Designing a nanobody against a PRC-barrel domain protein

The target is a PRC-barrel domain-containing protein from Streptomycetaceae.

Target sequence: MESSNWTYRQGTGYQSGMDLAGFEVEATDGRIGKVDKHDDETDARHILVDIGRWIFGRQALLPVGMILKVDPVDRVVYVDRSKDAIKNAPEYDRDRLDGTPDYYQQVSGYYFPGPL

Starting nanobody, numbered sequentially along the chain: EVQLVESGGGVVQPGGSLRLSCAASGFTSPPIMWYWYRQAAGIERELIARILSKRTTKYVDSVKGRFTISRDNSENTMYLQMNSLRAEDTGLYYCAALALDSATYGLIAYWGQGTLVTVSS

Here is the predicted structure of the unmutated complex.
Amino acid sequence: MESSNWTYRQGTGYQSGMDLAGFEVEATDGRIGKVDKHDDETDARHILVDIGRWIFGRQALLPVGMILKVDPVDRVVYVDRSKDAIKNAPEYDRDRLDGTPDYYQQVSGYYFPGPL
Amino acid sequence: EVQLVESGGGVVQPGGSLRLSCAASGFTSPPIMWYWYRQAAGIERELIARILSKRTTKYVDSVKGRFTISRDNSENTMYLQMNSLRAEDTGLYYCAALALDSATYGLIAYWGQGTLVTVSS
């Protein structure tokens, strides 16, 4: 088990210490938003994406296992979900200490609904 | 088998202090986040503090400045130092840990059994 849904895939181009804040996020069907704050220590398992273009004031929490590629030259993060999938994910609430165990389990179950 | 076991609860007078411990065993990889919750009788559990790393901690307003969450460098124990205790701090205190689940590659929450804190004169 060299990877998980909450760890970077091999071959994405991500390297520890990269600051992804401000990178564009490209869903399978187009741009969804930009990476909000990024702290390698606190955000090693996910990125927060400002999707305010689509839902005012809204952030989306994306597990890093969804990242296909990080392009540091063009400053783009490519993810393997559609814009609609990201917009319909469980809502991130910063006021609950950056997410409760239940919230993270809901996100995990939403994006990764068990083995088939 | 994964276990979280709280200890350190007891009876204390208002203004007093207690230090709670949460000992973890059986994890195949380190938890990504640890939490303290408390539950007064007849009320839903309340999240009060969480820790990602030694310097990455957050608290709810009702305990901020009085409670300190920390983690031992030995890596399998989390602590809650509770100072300036008040009657409203009485309740059952639970630890929880959010960890990677190797079977599903997702996340799972583990909960302890709780340790009772009673603040009374």
């Amino acid at each position: 088990m060299e990877s998980s849904n909450w760890t970077y895939r091999q071959g994405t181009g991500y390297q520890s210490g990269m600051d992804l804040a401000g990178f564009e996020v490209e869903a399978t069907d187009g741009r969804i938003g930009k990476v909000d704050k990024h702290d390698d220590e606190t955000d090693a398992r996910h990125i927060l994406v400002d999707i305010g273009r689509w839902i005012f004031g809204r952030q989306a929490l994306l597990p890093v296992g969804m990242i296909l590629k990080v392009d540091p030259v063009d400053r783009v993060v490519y993810v393997d979900r559609s814009k609609d999938a990201i917009k319909n994910a469980p809502e991130y609430d910063r006021d609950r200490l950056d997410g409760t165990p239940d919230y993270y389990q809901q996100v995990s179950g939403y994006y990764f609904p068990g083995p088939l | 088998e994964v276990q979280l076991v709280e200890s350190g609860g007891g009876v204390v007078q208002p203004g007093g202090s207690l230090r709670l411990s949460c000992a973890a065993s059986g994890f195949t990889s380190p938890p990504i986040m640890w939490y303290w919750y408390r539950q007064a009788a007849g009320i839903e559990r309340e999240l009060i503090a969480r820790i990602l790393s030694k310097r990455t901690t957050k608290y709810v307003d009702s305990v901020k400045g009085r409670f300190t969450i920390s983690r031992d460098n030995s890596e399998n124990t989390m602590y809650l130092q509770m100072n300036s205790l008040r009657a409203e701090d009485t309740g059952l205190y639970y630890c929880a840990a959010l960890a990677l689940d190797s079977a599903t590659y997702g996340l799972i929450a583990y909960w302890g059994q709780g340790t009772l804190v009673t603040v009374s004169s």

Every structure here is a computer model, and every binding outcome is predicted from those models rather than measured.

The first step, L107N in the nanobody's CDR3, is disfavored by the calculation. It trades a hydrophobic side chain for a polar amide, but neither version has a reliable placement on the target, so contacts cannot explain the result. The starting sequence remains the parent, the best design so far.

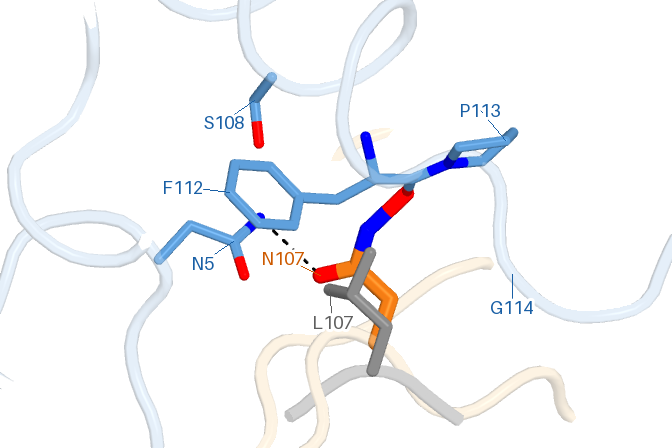
L107N near target S108, F112 and P113, with the old binder laid onto the new pose, the old side chain gray, the new one orange and target residues blue. Each close-up shows one of several predicted models, with close polar atoms joined by dashes; the description keeps to bonds found in a majority of the models.

With A109Q, also in CDR3, the modelled interaction gets weaker. Glutamine is longer and more polar than alanine, but both complexes are too uncertain to show which property matters.

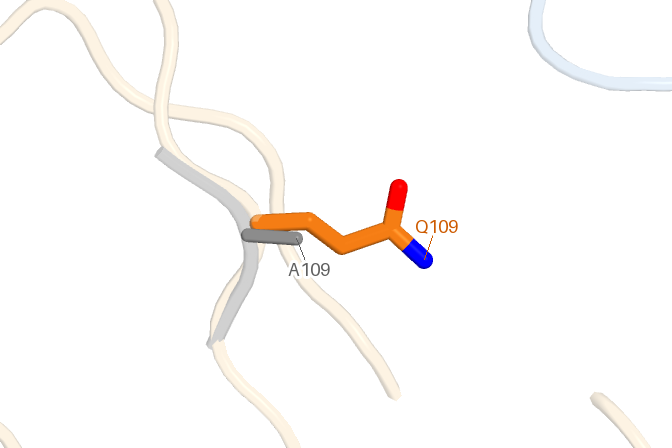
A109Q, with the old binder laid onto the new pose and no target residue close enough to draw.

Pairing I32A in CDR1 with K58N in CDR2 is also disfavored. One replacement removes hydrophobic bulk and the other a positive charge. Their effects cannot be separated, and there is still no dependable pose to inspect.

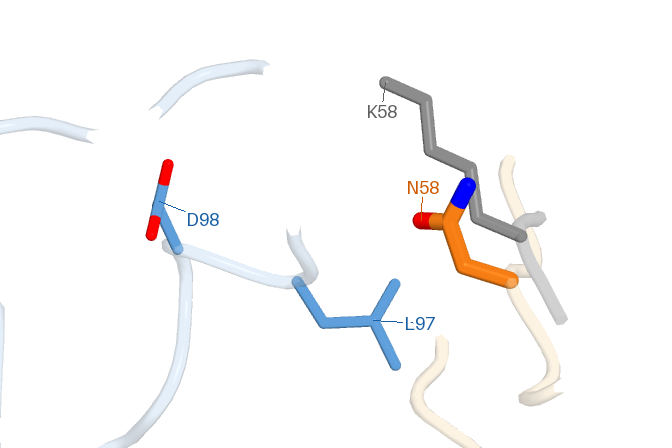
K58N beside target L97 and D98.

Y105G in CDR3 makes the modelled interaction stronger. The nanobody now settles into a defined pose, with a hydrogen bond between the backbones of its G105 and target N5. Dropping the large ring for flexible glycine may let the two chains approach. This variant becomes the parent.

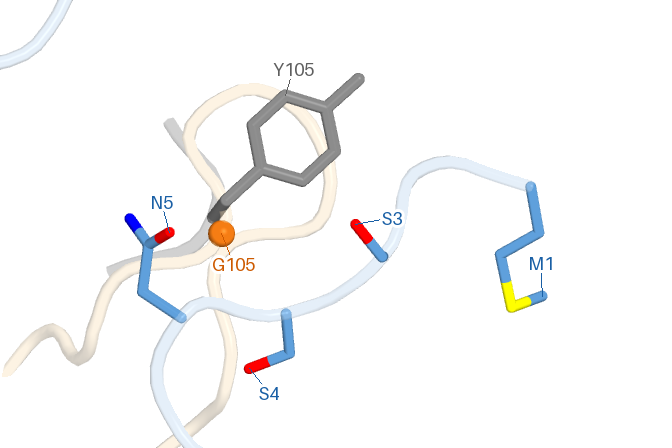
Y105G with target M1, S3, S4 and N5.

The calculation strongly disfavors the next CDR3 replacement, I108M. Isoleucine only grazes target Q105, yet with methionine the pose becomes uncertain. So slight a contact does not explain the loss, though the branched side chain may help shape the loop.

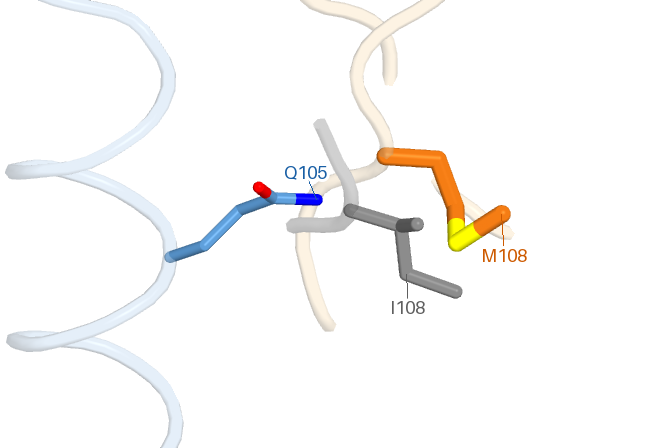
I108M next to target Q105.

One position along, A109K leaves the modelled interaction much weaker. The parent's alanine rests against P101 and Q105 on a target helix, and its backbone hydrogen-bonds to Q105. The lysine variant has no reliable placement. Since glutamine also fared worse here, the site probably has little room for a long side chain.

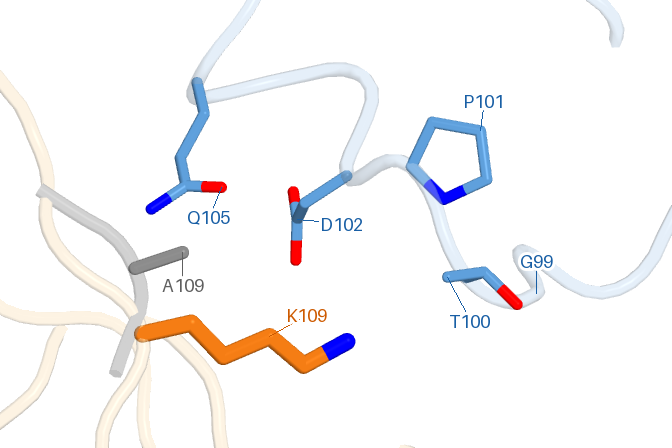
A109K among target P101, D102 and Q105.

In CDR2, T56H is disfavored. Threonine lightly brushes target E41, while histidine leaves the complex poorly defined. Its ring may be too bulky beside this target loop.

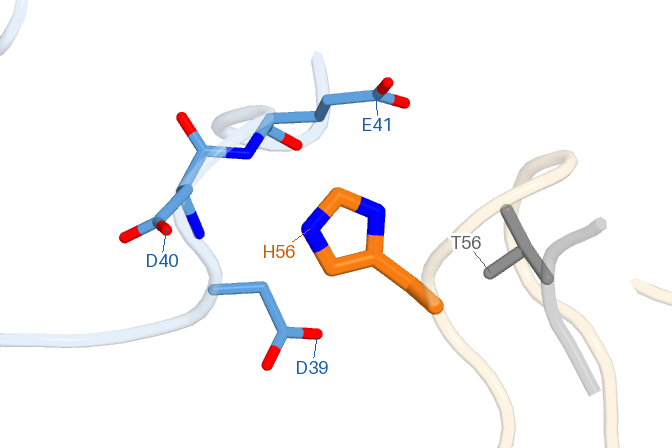
T56H alongside target D39, D40 and E41.

Back in CDR3, G105V weakens the modelled interaction. The pose with glycine's backbone bond to target N5 gives way to an uncertain one. Both valine and tyrosine trail glycine, suggesting that this position needs minimal bulk or a backbone shape that glycine adopts most easily.

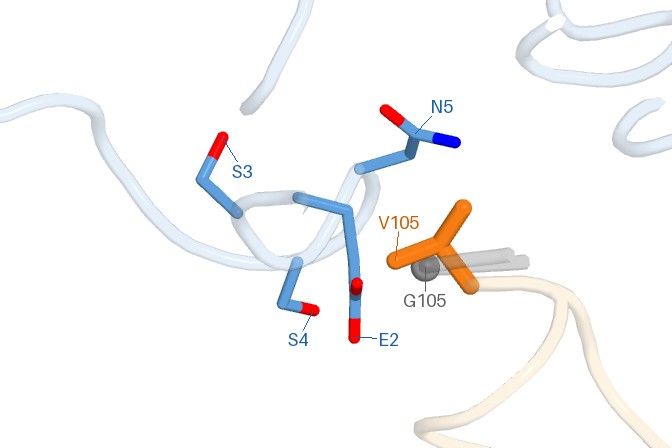
G105V with target E2, S3, S4 and N5.

T56V in CDR2 leaves the modelled interaction about the same. Valine packs against target T42, where threonine had only grazed E41. Elsewhere, binder T104 loses its backbone hydrogen bond to target N5, and binder L107 loses its packing against target Y104. Valine resembles threonine in shape, which may be why it is tolerated where histidine is not. The parent keeps threonine.

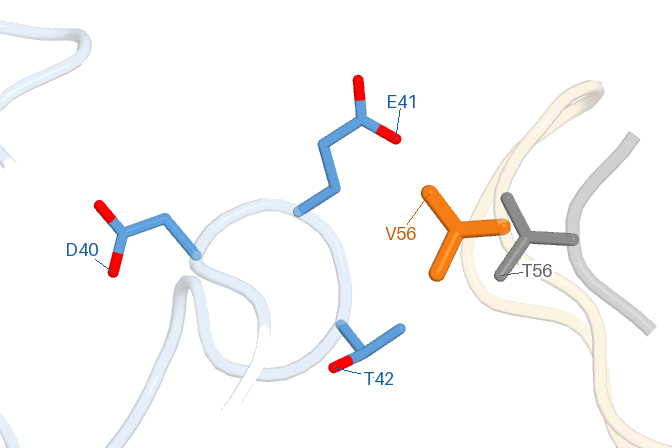
T56V near target D40, E41 and T42.

The calculation disfavors R50S in CDR2. Arginine lies against target D98 and forms a salt bridge with it, whereas the serine variant cannot be placed with confidence. A short, neutral side chain presumably cannot replace that charge pairing.

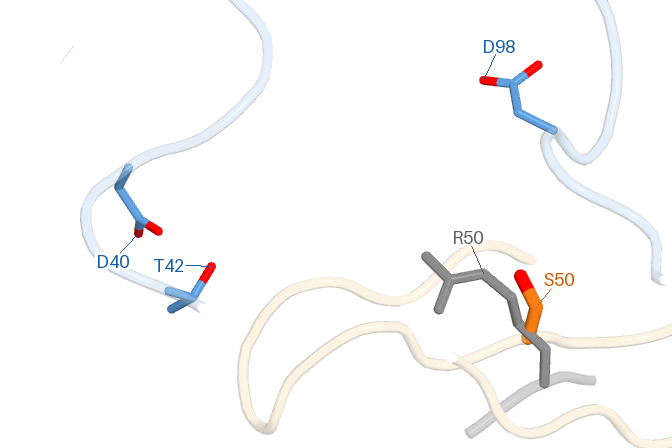
R50S with target D40, T42 and D98.

Together, Y35H in CDR1 and Y59H in CDR2 make the modelled interaction far weaker. In the parent, Y35 sits against target P101 and Y59 has no consistent target contact. With two histidines, no clear pose emerges. Disturbed packing between tyrosine and proline is a plausible cause, but this step isolates neither replacement.

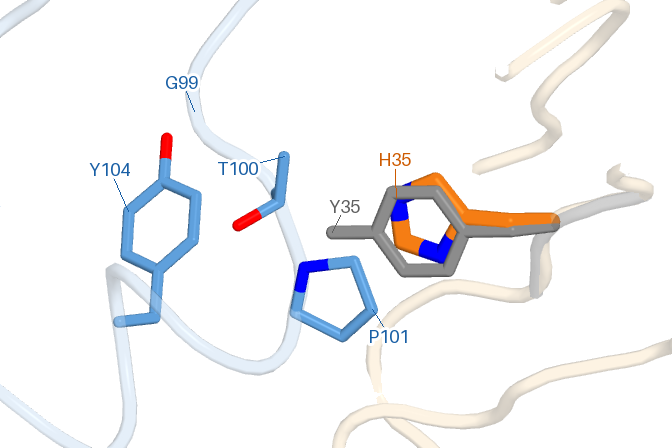
Y35H near target G99, T100, P101 and Y104, with the variant laid onto the earlier design's pose.

The combination of I32V in CDR1 and L52V in CDR2 is favored. Binder position 32 shifts its packing from target R45 to D43, and position 52 goes from skimming target T42 to packing against it. Binder M33 also gains contact with target Y104. The smaller hydrophobic side chains may let the target loop seat more closely, though neither can take the credit alone. Both join G105 in the new parent.

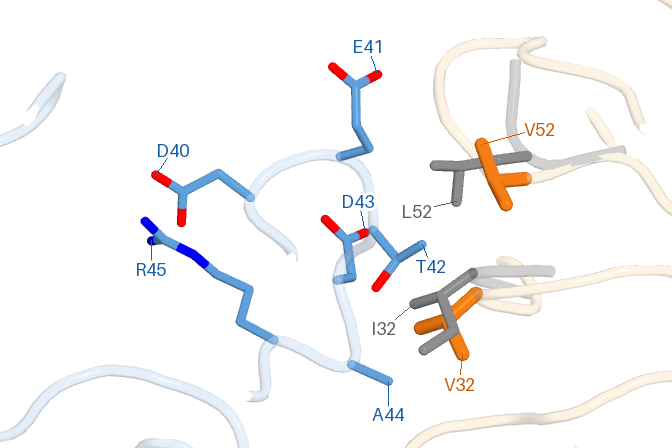
I32V and L52V along the target stretch from D40 to R45.

With M33F in CDR1, the modelled interaction gets much weaker. Methionine contacts both T42 and Y104 of the target, spanning a loop and a helix, while phenylalanine yields no trustworthy pose. A rigid ring probably cannot fit the space that the flexible chain fills.

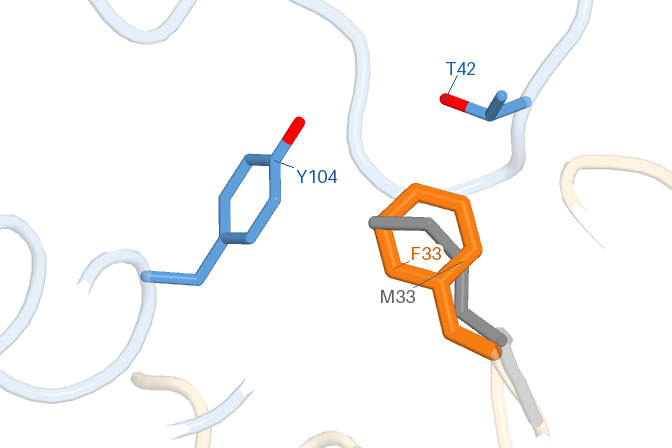
M33F with target T42 and Y104.

Nearby, Y35I is strongly disfavored. In this parent, tyrosine packs against target P101 and hydrogen-bonds to the backbone of target G99. Isoleucine has neither the flat ring nor the hydroxyl, and its complex is uncertain. Hydrophobicity alone seems insufficient here.

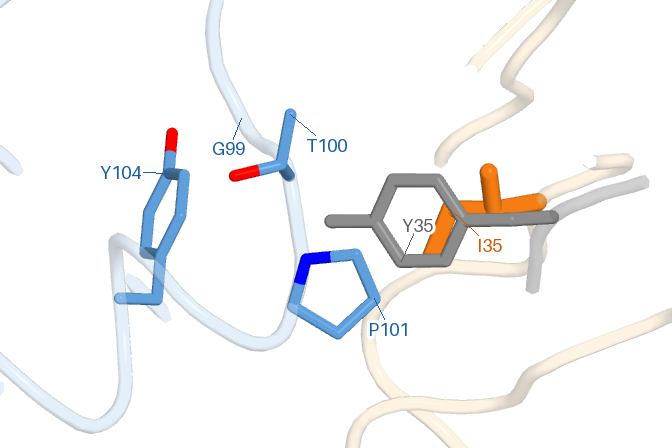
Y35I beside target G99, T100, P101 and Y104.

Combining K54S in CDR2 with T104A in CDR3 makes little difference to the modelled interaction. Lysine only brushes target D40 and E41, whereas serine packs against E41 and bonds to its backbone through both side chain and backbone. Binder position 104 stays in faint contact with target N5. Binder L107 gains packing against target S108, but G105 loses its bond to the backbone of target N5. The gains and losses may cancel, and neither replacement is kept.

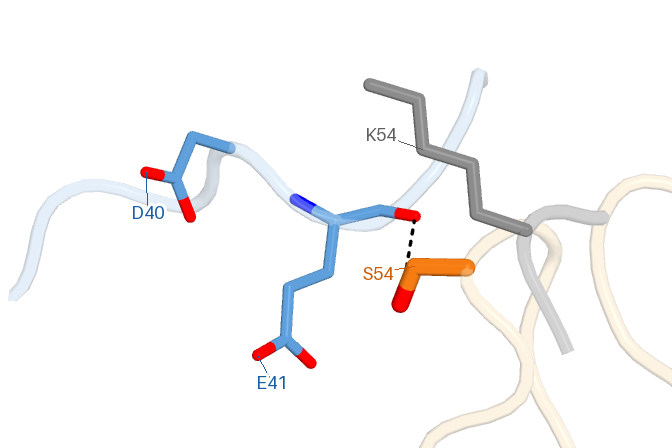
K54S next to target D40 and E41.

G106R in CDR3 makes the modelled interaction much stronger. Glycine hardly reaches target N5 and S108, but arginine lies across target S108, G109 and P113 and hydrogen-bonds to the backbone of F112. Its length and hydrogen-bonding tip appear well suited to this patch, where the helix gives way to a loop.

The contacts around it shift too. Binder G105 gains a backbone hydrogen bond to target W6 while losing the one to the N5 backbone. Binder L107 picks up target S108, and binder W111 leaves target P101. R106 is carried into the new parent.

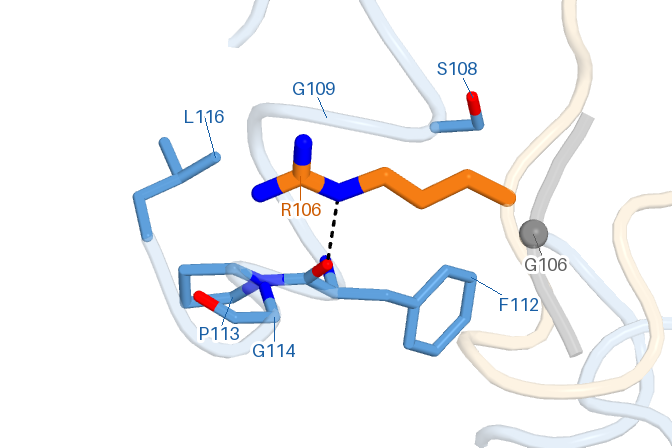
G106R among target S108, G109, F112 and P113.

After T104S in CDR3, the modelled interaction is essentially unchanged. Threonine's backbone hydrogen bond to target N5 fades to a light touch, while binder W111 regains target P101. The extra methyl group seems to matter little, and the parent stays as it is.

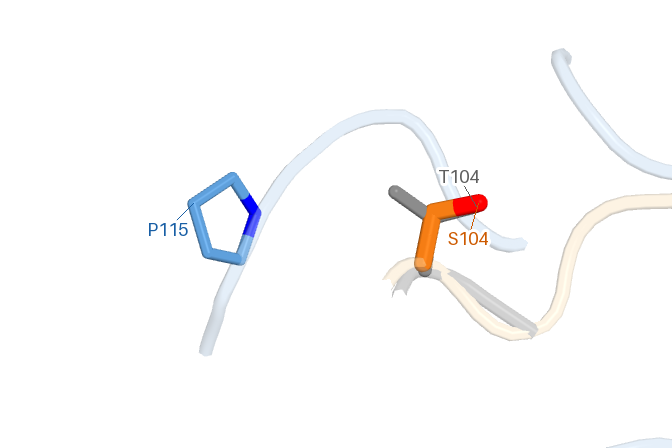
T104S with target P115.

K54S on its own is neither favored nor disfavored. In this parent, the CDR2 lysine packs against target D40 and E41 and hydrogen-bonds to both backbones. Serine keeps packing and a hydrogen bond only with E41, and binder W111 again meets target P101. Despite the acidic neighbors, a positive charge appears dispensable here. The parent retains lysine.

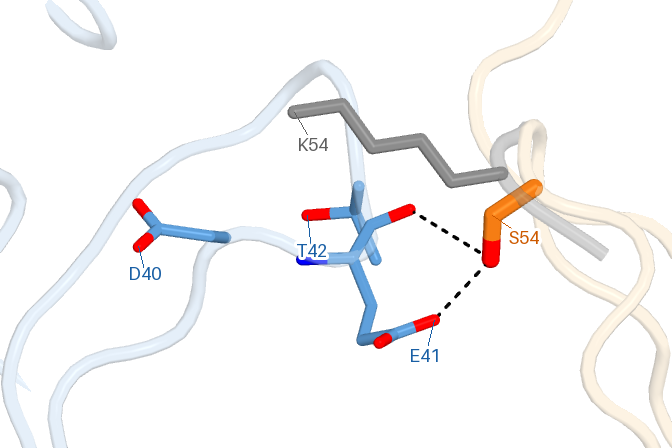
K54S alongside target D40, E41 and T42.

The best design overall carries I32V, L52V, Y105G and G106R. Its modelled interaction is much stronger than that of the start, and its interface is predicted with moderate confidence.

Final sequence: EVQLVESGGGVVQPGGSLRLSCAASGFTSPPVMWYWYRQAAGIERELIARIVSKRTTKYVDSVKGRFTISRDNSENTMYLQMNSLRAEDTGLYYCAALALDSATGRLIAYWGQGTLVTVSS

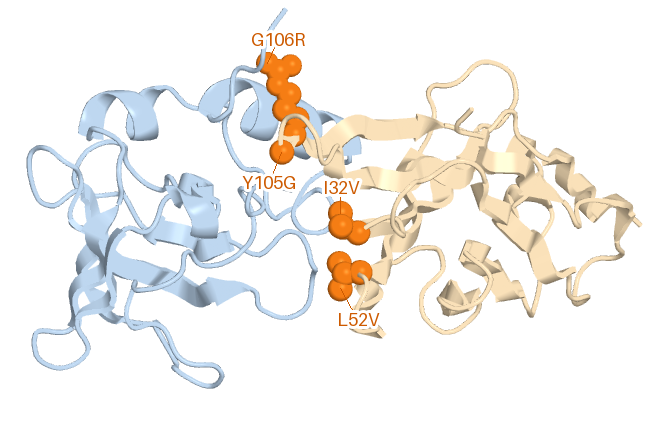
The whole final complex, with the target pale blue, the binder pale orange and the side chains that differ from the start as orange spheres.

Against this target, the predictions favor a binder that covers the helix from P101 to G109 and holds the surrounding loops. In CDR3, that means glycine at 105 for backbone bonds to target N5 and W6, arginine at 106 to reach past the helix end, and a small alanine at 109 against target P101 and Q105. Leucine is preferred to asparagine at 107, where it finally packs against target W6, A44, Y104 and S108, and isoleucine is preferred to methionine at 108.

In CDR1 and CDR2, the calculation favors flexible methionine at 33, tyrosine at 35 against target P101, and arginine at 50 to pair with target D98. Binder K58 also forms a salt bridge with D98, although it is never varied alone. Compact valines at 32 and 52 are favored as a pair along the target loop from E41 to D43.

Binder positions 54 and 104 tolerate serine, and 56 tolerates valine. The replacements that the predictions argue against are those adding bulk at 105 or 109, placing a ring at 33 or 56, or removing the tyrosine at 35 or the arginine at 50.